# A nanobody against an anti-sigma factor antagonist

The target is an anti-sigma factor antagonist from Flavobacteriales.

Target sequence: MSIEYTKQIENDIAVIKLVGKIIENQDGDGLLDEVDECTANGTNNFILNLKRLDYINSSGLNTFISILTKSRNAGGDTILCGINEKVSKLFLITKLNTLFTIVDNEQDAQNIFSKKLNI

Starting nanobody, numbered sequentially like the target: QVQLVESGGGSVQAGGSLRLSCAASGTTFSIKQFGWFRQAPGKEREGVAALLVESGYTYYADSVKGRFTVSLDNAKNTVYLQMNSLKPEDTALYYCAASVNGIWIGVRYGNLDYWGQGTQVTVSA

The two are predicted to dock like this:
Amino acid sequence: MSIEYTKQIENDIAVIKLVGKIIENQDGDGLLDEVDECTANGTNNFILNLKRLDYINSSGLNTFISILTKSRNAGGDTILCGINEKVSKLFLITKLNTLFTIVDNEQDAQNIFSKKLNI
Amino acid sequence: QVQLVESGGGSVQAGGSLRLSCAASGTTFSIKQFGWFRQAPGKEREGVAALLVESGYTYYADSVKGRFTVSLDNAKNTVYLQMNSLKPEDTALYYCAASVNGIWIGVRYGNLDYWGQGTQVTVSA
């Protein structure tokens, strides 16, 4: 099974919306291939919108870490938004919040990227 | 090991201005983000403004955008909140907060590492 997502390019940022639950037997290879294609085409900044993500396991967290690494290696960054209470507690317990920039919504993430680009 | 001390709260009439200060001490070079939050009686605490130290980026809640300005004096390790055109609904206990471990902008489910005791702002009609 593959992780369920949609992708849209907005303002030269790849907006990836995750849906449902990331549990055992769901792999991120398709999503990671999509990220590689984005960076190969010059889109290096990513927003992961987790608003419709109800649950995530360690494999899914590793996929998010891989996306972060790929975006930063390409000179960009990855911002998370829309995290719910359950997922936020998991991030705090695992200390993943120390790796990511987390904001409330896509507009906040877009604003952060816009400010960085206009420096 | 960061300590935050707010000052500058008080009472003002609607349309007035106040400037809040938040002095940071301890391992202040590790601070990545400052935030201003507020809590009115009987309401949940909400984020008001944030400042990212490295880039200088600032964020404002929609309810205060255009009226409040956050700034940082690195030499004094002091973050400010300039509050203009104050309204009675701005009445709240205002908190300074800081993060050393990550960036978490916005108010829901976020957890910053250090918090001040708060300073009261009261805006009369």

All structures and binding outcomes here are computed predictions, and none comes from an experiment.

## CDR3 and the region around the target's strand

The first candidate, Arg108→Thr in the binder's CDR3, comes out behind in the prediction against its parent, the best design so far. Arg108 only grazes the target's Asp104, yet with threonine the binder has no reliable placement. A long, positive side chain may suit this acidic neighbor.

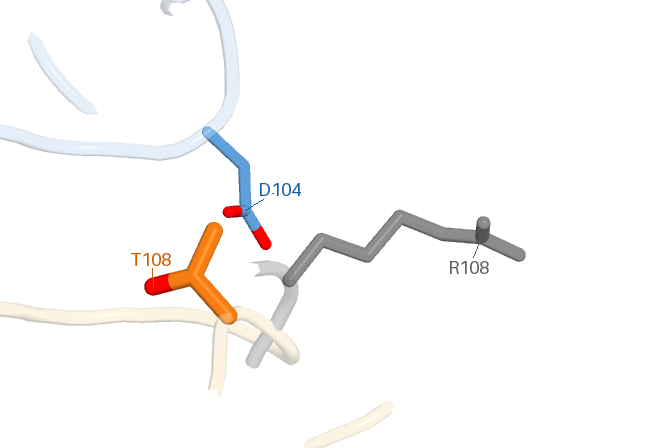
Arg108→Thr beside the target's Asp104, with the old side chain gray, the new one orange and target residues blue. The close-ups each come from a single predicted structure, whose polar contacts are dashed; the description keeps to bonds found in a majority of the models.

Gly106→Leu, also in CDR3, is inferior by the score. The glycine makes marginal contact with the target's Asp104, and the leucine version has no dependable pose. Leucine may crowd the site or restrict a backbone shape that glycine allows.

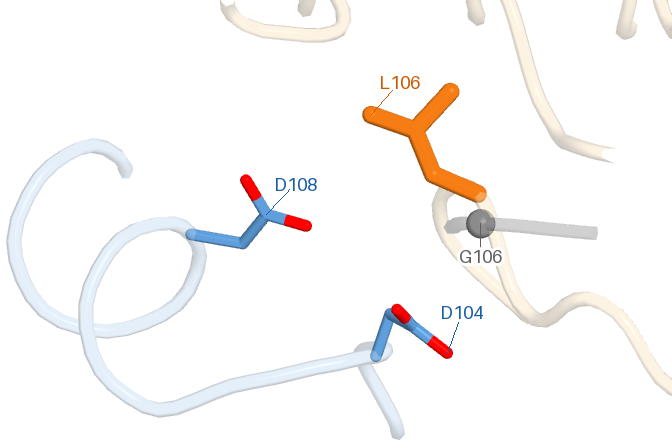
Gly106→Leu with the target's Asp104 and Asp108.

Trp104→Ile leaves the binder behind in the prediction. This CDR3 tryptophan rests against the target's Ser88, Leu92, Asn97 and Ile102, spanning helical residues and a strand. With isoleucine the complex becomes uncertain, perhaps because a short, branched side chain cannot cover the same surface.

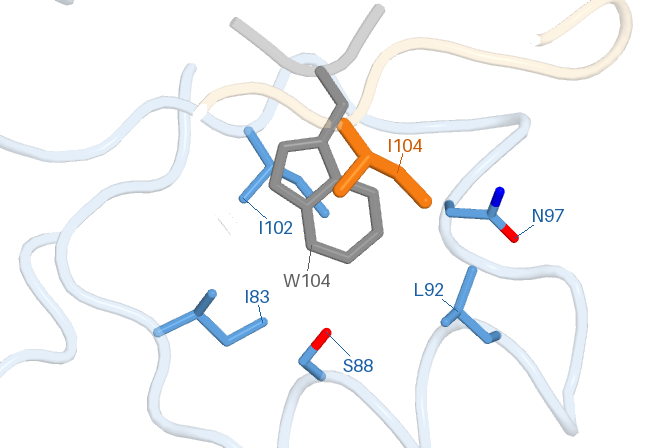
Trp104→Ile among the target's Ile83, Ser88, Leu92, Asn97 and Ile102.

## CDR2 and CDR3 along the last helix and the strand

With Tyr57→Glu in CDR2, the candidate is inferior by the score. The tyrosine lies against Ile112 in the target's last helix, whereas the glutamate version cannot be placed with confidence. A charged carboxylate is probably a poor substitute for a ring beside this nonpolar residue.

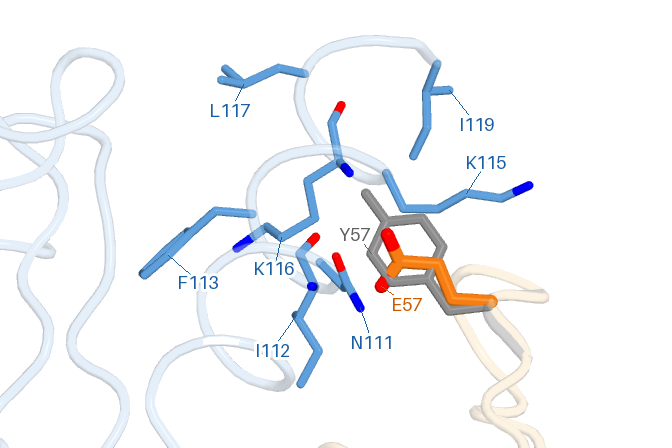
Tyr57→Glu laid onto the parent's pose, near the target's Asn111, Ile112, Lys115 and Lys116.

Back in CDR3, Arg108→Gly comes out behind in the prediction. The arginine's faint contact with the target's Asp104 gives way to an unsettled pose. Both threonine and glycine remove length and charge, so either could matter, though so light a contact does not fully explain the losses.

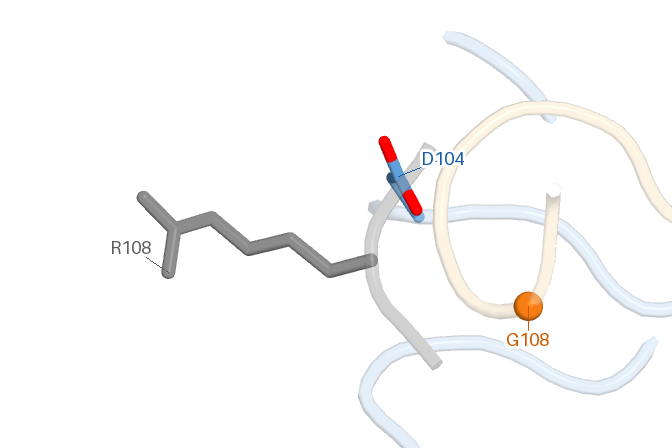
Arg108→Gly laid onto the parent's pose, beside the target's Asp104.

The CDR2 edit Tyr59→Ile is inferior by the score. Tyr59 just brushes the target's Asp108, and isoleucine yields no convincing complex. The contacts say little about why.

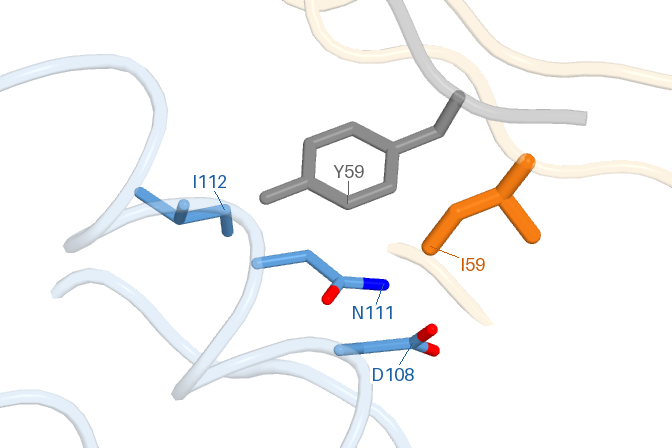
Tyr59→Ile near the target's Asp108, Asn111 and Ile112.

Tyr57→Trp puts the candidate behind in the prediction. Tryptophan retains an aromatic surface, but no trustworthy pose replaces the one with tyrosine against the target's Ile112. Taken with glutamate, this suggests that the position depends on tyrosine's particular size and shape.

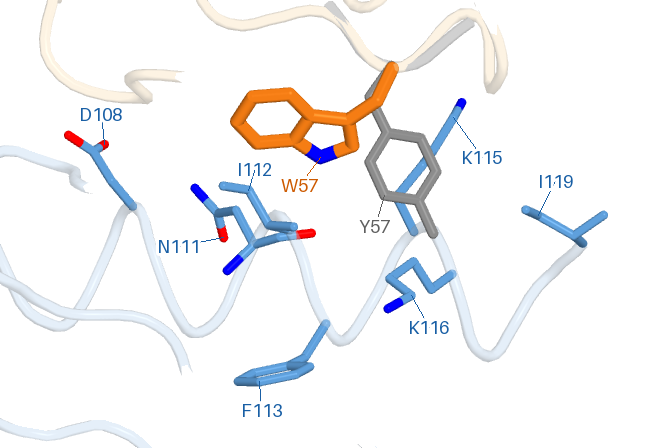
Tyr57→Trp laid onto the parent's pose, near the target's Asp108, Asn111, Ile112 and Lys115.

By the score, Trp104→Tyr in CDR3 is inferior to the parent. The tryptophan's packing against the target's Ser88, Leu92, Asn97 and Ile102 gives way to an uncertain arrangement. Like isoleucine, tyrosine is smaller and may leave part of that patch uncovered in this parent.

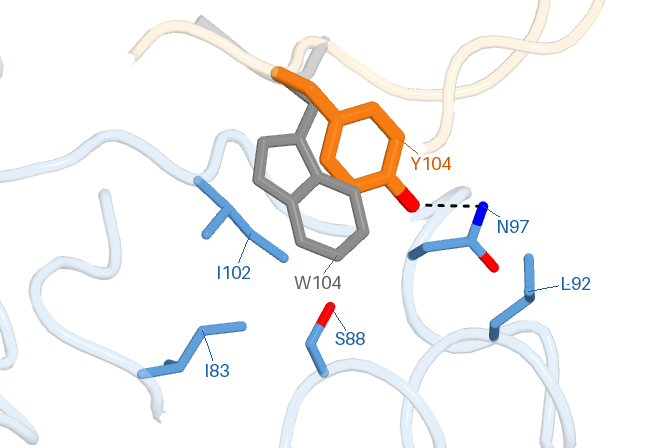
Trp104→Tyr among the target's Ile83, Ser88, Leu92, Asn97 and Ile102.

Ile105→Thr, at the next CDR3 position, also comes out behind in the prediction. Ile105 forms a backbone hydrogen bond with the target's Ile102 and sets its side chain against the target's Val103. Threonine could offer the same backbone bond, yet gives no secure pose, which suggests that nonpolar packing helps hold the pairing together.

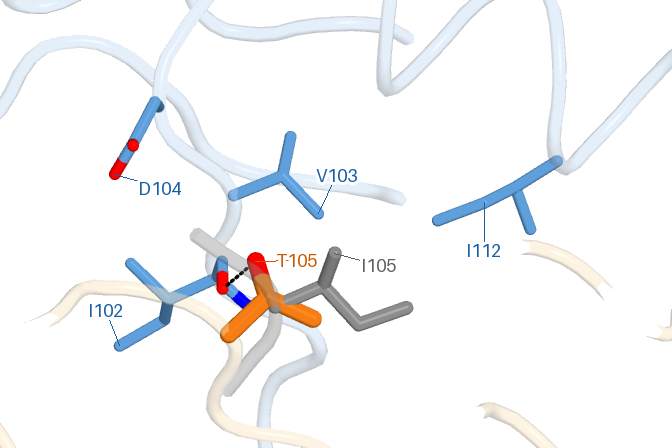
Ile105→Thr beside the target's Ile102, Val103, Asp104 and Ile112.

## CDR3 near the target's Ser88 and Leu92

Asn111→Trp in the binder's CDR3 comes out ahead in the prediction. Where the asparagine scarcely reaches the target's Leu92, the tryptophan packs against it. A broad ring probably buries more of this hydrophobic side chain than a small amide can. The edit is carried forward, and this candidate becomes the parent.

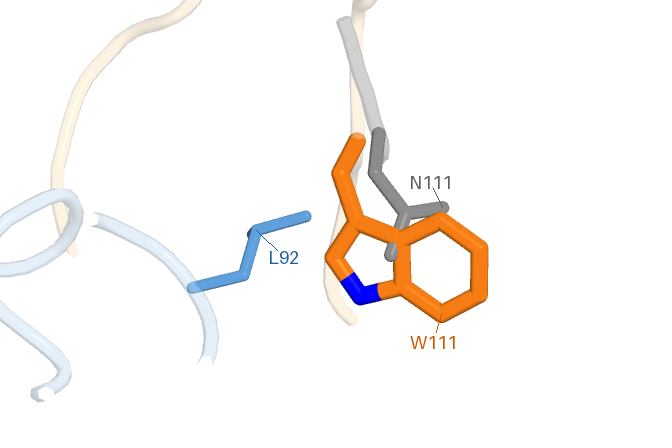
The binder's Asn111→Trp beside the target's Leu92.

Against the new parent, Tyr109→Ile in CDR3 is far inferior by the score. The tyrosine lies across the target's Asn84, Glu85 and Ser88, and isoleucine leaves the binder without a reliable position. Isoleucine lacks both the flat ring and the hydroxyl that may suit this polar surface.

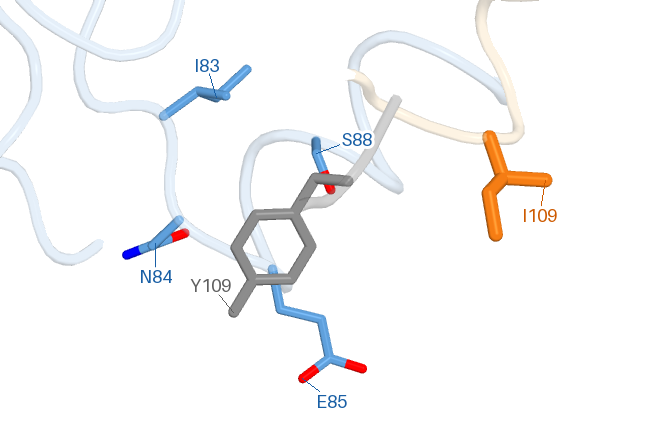
Tyr109→Ile laid onto the parent's pose, near the target's Ile83, Asn84, Glu85 and Ser88.

## The target's C-terminal end and the CDR3 site

Ser55→Asp in CDR2 comes out far behind in the prediction. The serine is only just in contact with the target's Lys115, and aspartate produces no credible pose. An acid might seem a natural partner for lysine, but a short, charged side chain is costly to take out of water, which may outweigh any attraction.

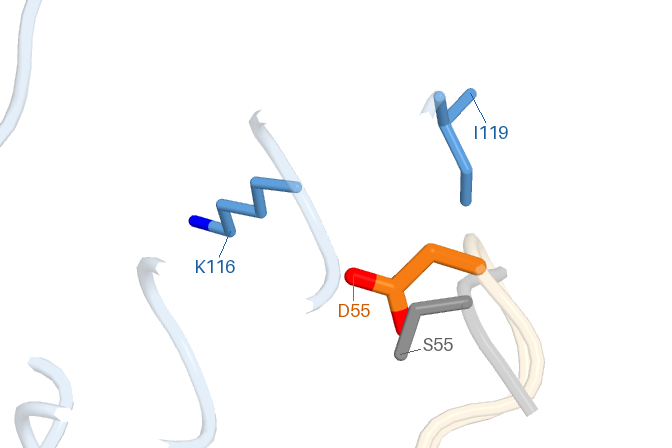
Ser55→Asp near the target's Lys116 and Ile119.

In CDR3, Tyr109→Ser is far inferior by the score. Serine keeps a hydroxyl but drops the ring that meets the target's Asn84, Glu85 and Ser88, and the pose becomes doubtful. Neither a small polar residue nor a branched nonpolar one stands in for tyrosine, so its reach and aromatic face probably matter.

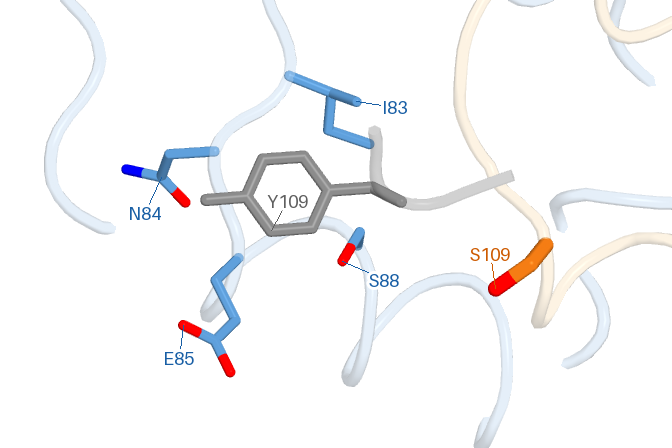
Tyr109→Ser laid onto the parent's pose, near the target's Ile83, Asn84, Glu85 and Ser88.

Trp104→Tyr, now made in the parent carrying Trp111, comes out ahead in the prediction. The tyrosine gives up tryptophan's contacts with the target's Ser88 and Leu92 but still packs against Asn97 and Ile102. It also hydrogen bonds to Asn97, including that residue's backbone.

Elsewhere, the binder's Tyr109 moves from the target's Asn84 and Glu85 onto Ile83, Ile102 and Val103, and the binder's Tyr59 loses a hydrogen bond to the target's Asp104.

The same edit fell behind earlier, and the two parents differ only at binder position 111. Plausibly, Trp111 covers the target's Leu92 and frees position 104 for polar contacts. Tyr104 joins Trp111 in the parent.

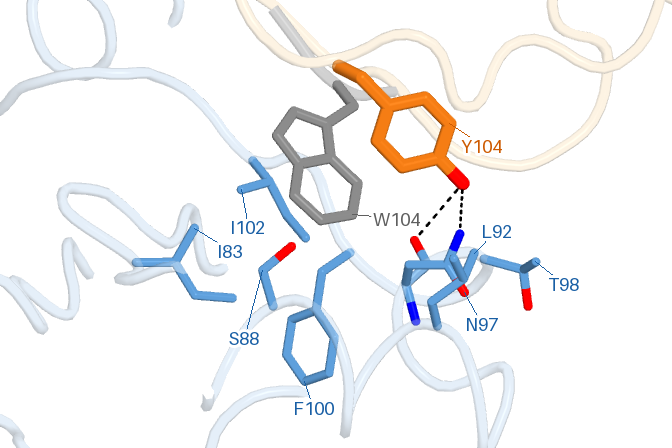
Trp104→Tyr with the target's Ser88, Leu92, Asn97, Thr98, Phe100 and Ile102.

With Ser55→Ile in CDR2, the candidate is far superior by the score. In this parent the serine packs against the target's Lys115, and isoleucine extends that contact to Lys116 and Ile119. Lysine has a long hydrocarbon stem beneath its charged tip, so these residues can offer a nonpolar surface, which may explain why isoleucine suits them and aspartate does not. The binder's Ile103 also gains a backbone hydrogen bond with the target's Phe100, and the edit is kept.

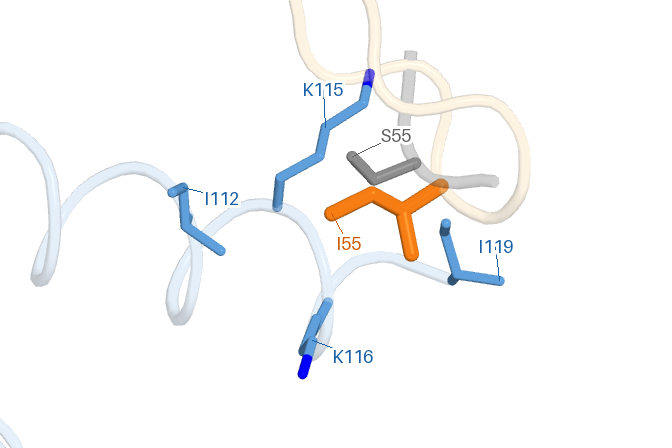
Ser55→Ile beside the target's Ile112, Lys115, Lys116 and Ile119.

## The whole interface

The best design overall carries Ser55→Ile + Trp104→Tyr + Asn111→Trp. It comes out far ahead of the starting nanobody in the prediction, with a confidently modelled interface.

Final sequence: QVQLVESGGGSVQAGGSLRLSCAASGTTFSIKQFGWFRQAPGKEREGVAALLVEIGYTYYADSVKGRFTVSLDNAKNTVYLQMNSLKPEDTALYYCAASVNGIYIGVRYGWLDYWGQGTQVTVSA

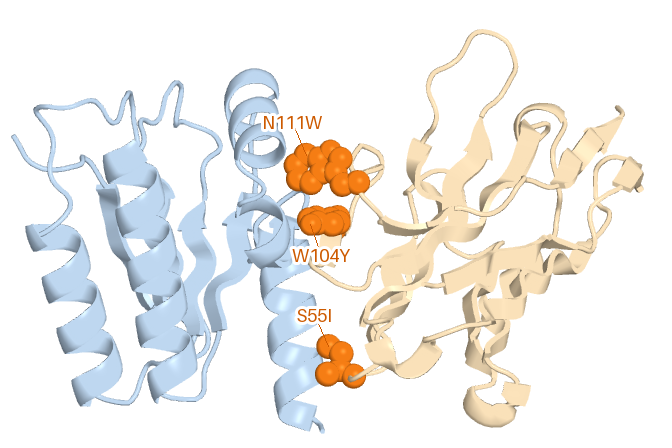
The final complex, with the target pale blue, the binder pale orange and the side chains that differ from the start as orange spheres.

The predictions favor a CDR3 that pairs with the target's strand. Binder residues 102, 103 and 105 make backbone hydrogen bonds along the target's stretch from Thr98 to Asp104, and nonpolar Ile105 rests on the target's Val103.

Beside that pairing, they favor aromatic side chains. The binder's Trp111 ends up covering the target's Ser88, Leu92, Asn97 and Ile102, the patch first held by Trp104. With Trp111 present, tyrosine is preferred at binder position 104, where it hydrogen bonds to the target's Asn97. The binder's Tyr109 lies over the target's Ile102, Val103 and Asp104.

At the target's C-terminal end, the predictions favor nonpolar packing from CDR2. The binder's Leu52 and Tyr57 meet the target's Ile112, while its Ile55 meets the target's Lys115, Lys116 and Ile119.

In the binder, they disfavor acids at 55 or 57, tryptophan at 57, threonine at 105, isoleucine or serine at 109, and shrinking Trp104 without Trp111 in place. They also favor keeping Tyr59, Gly106 and Arg108, light as their starting contacts are.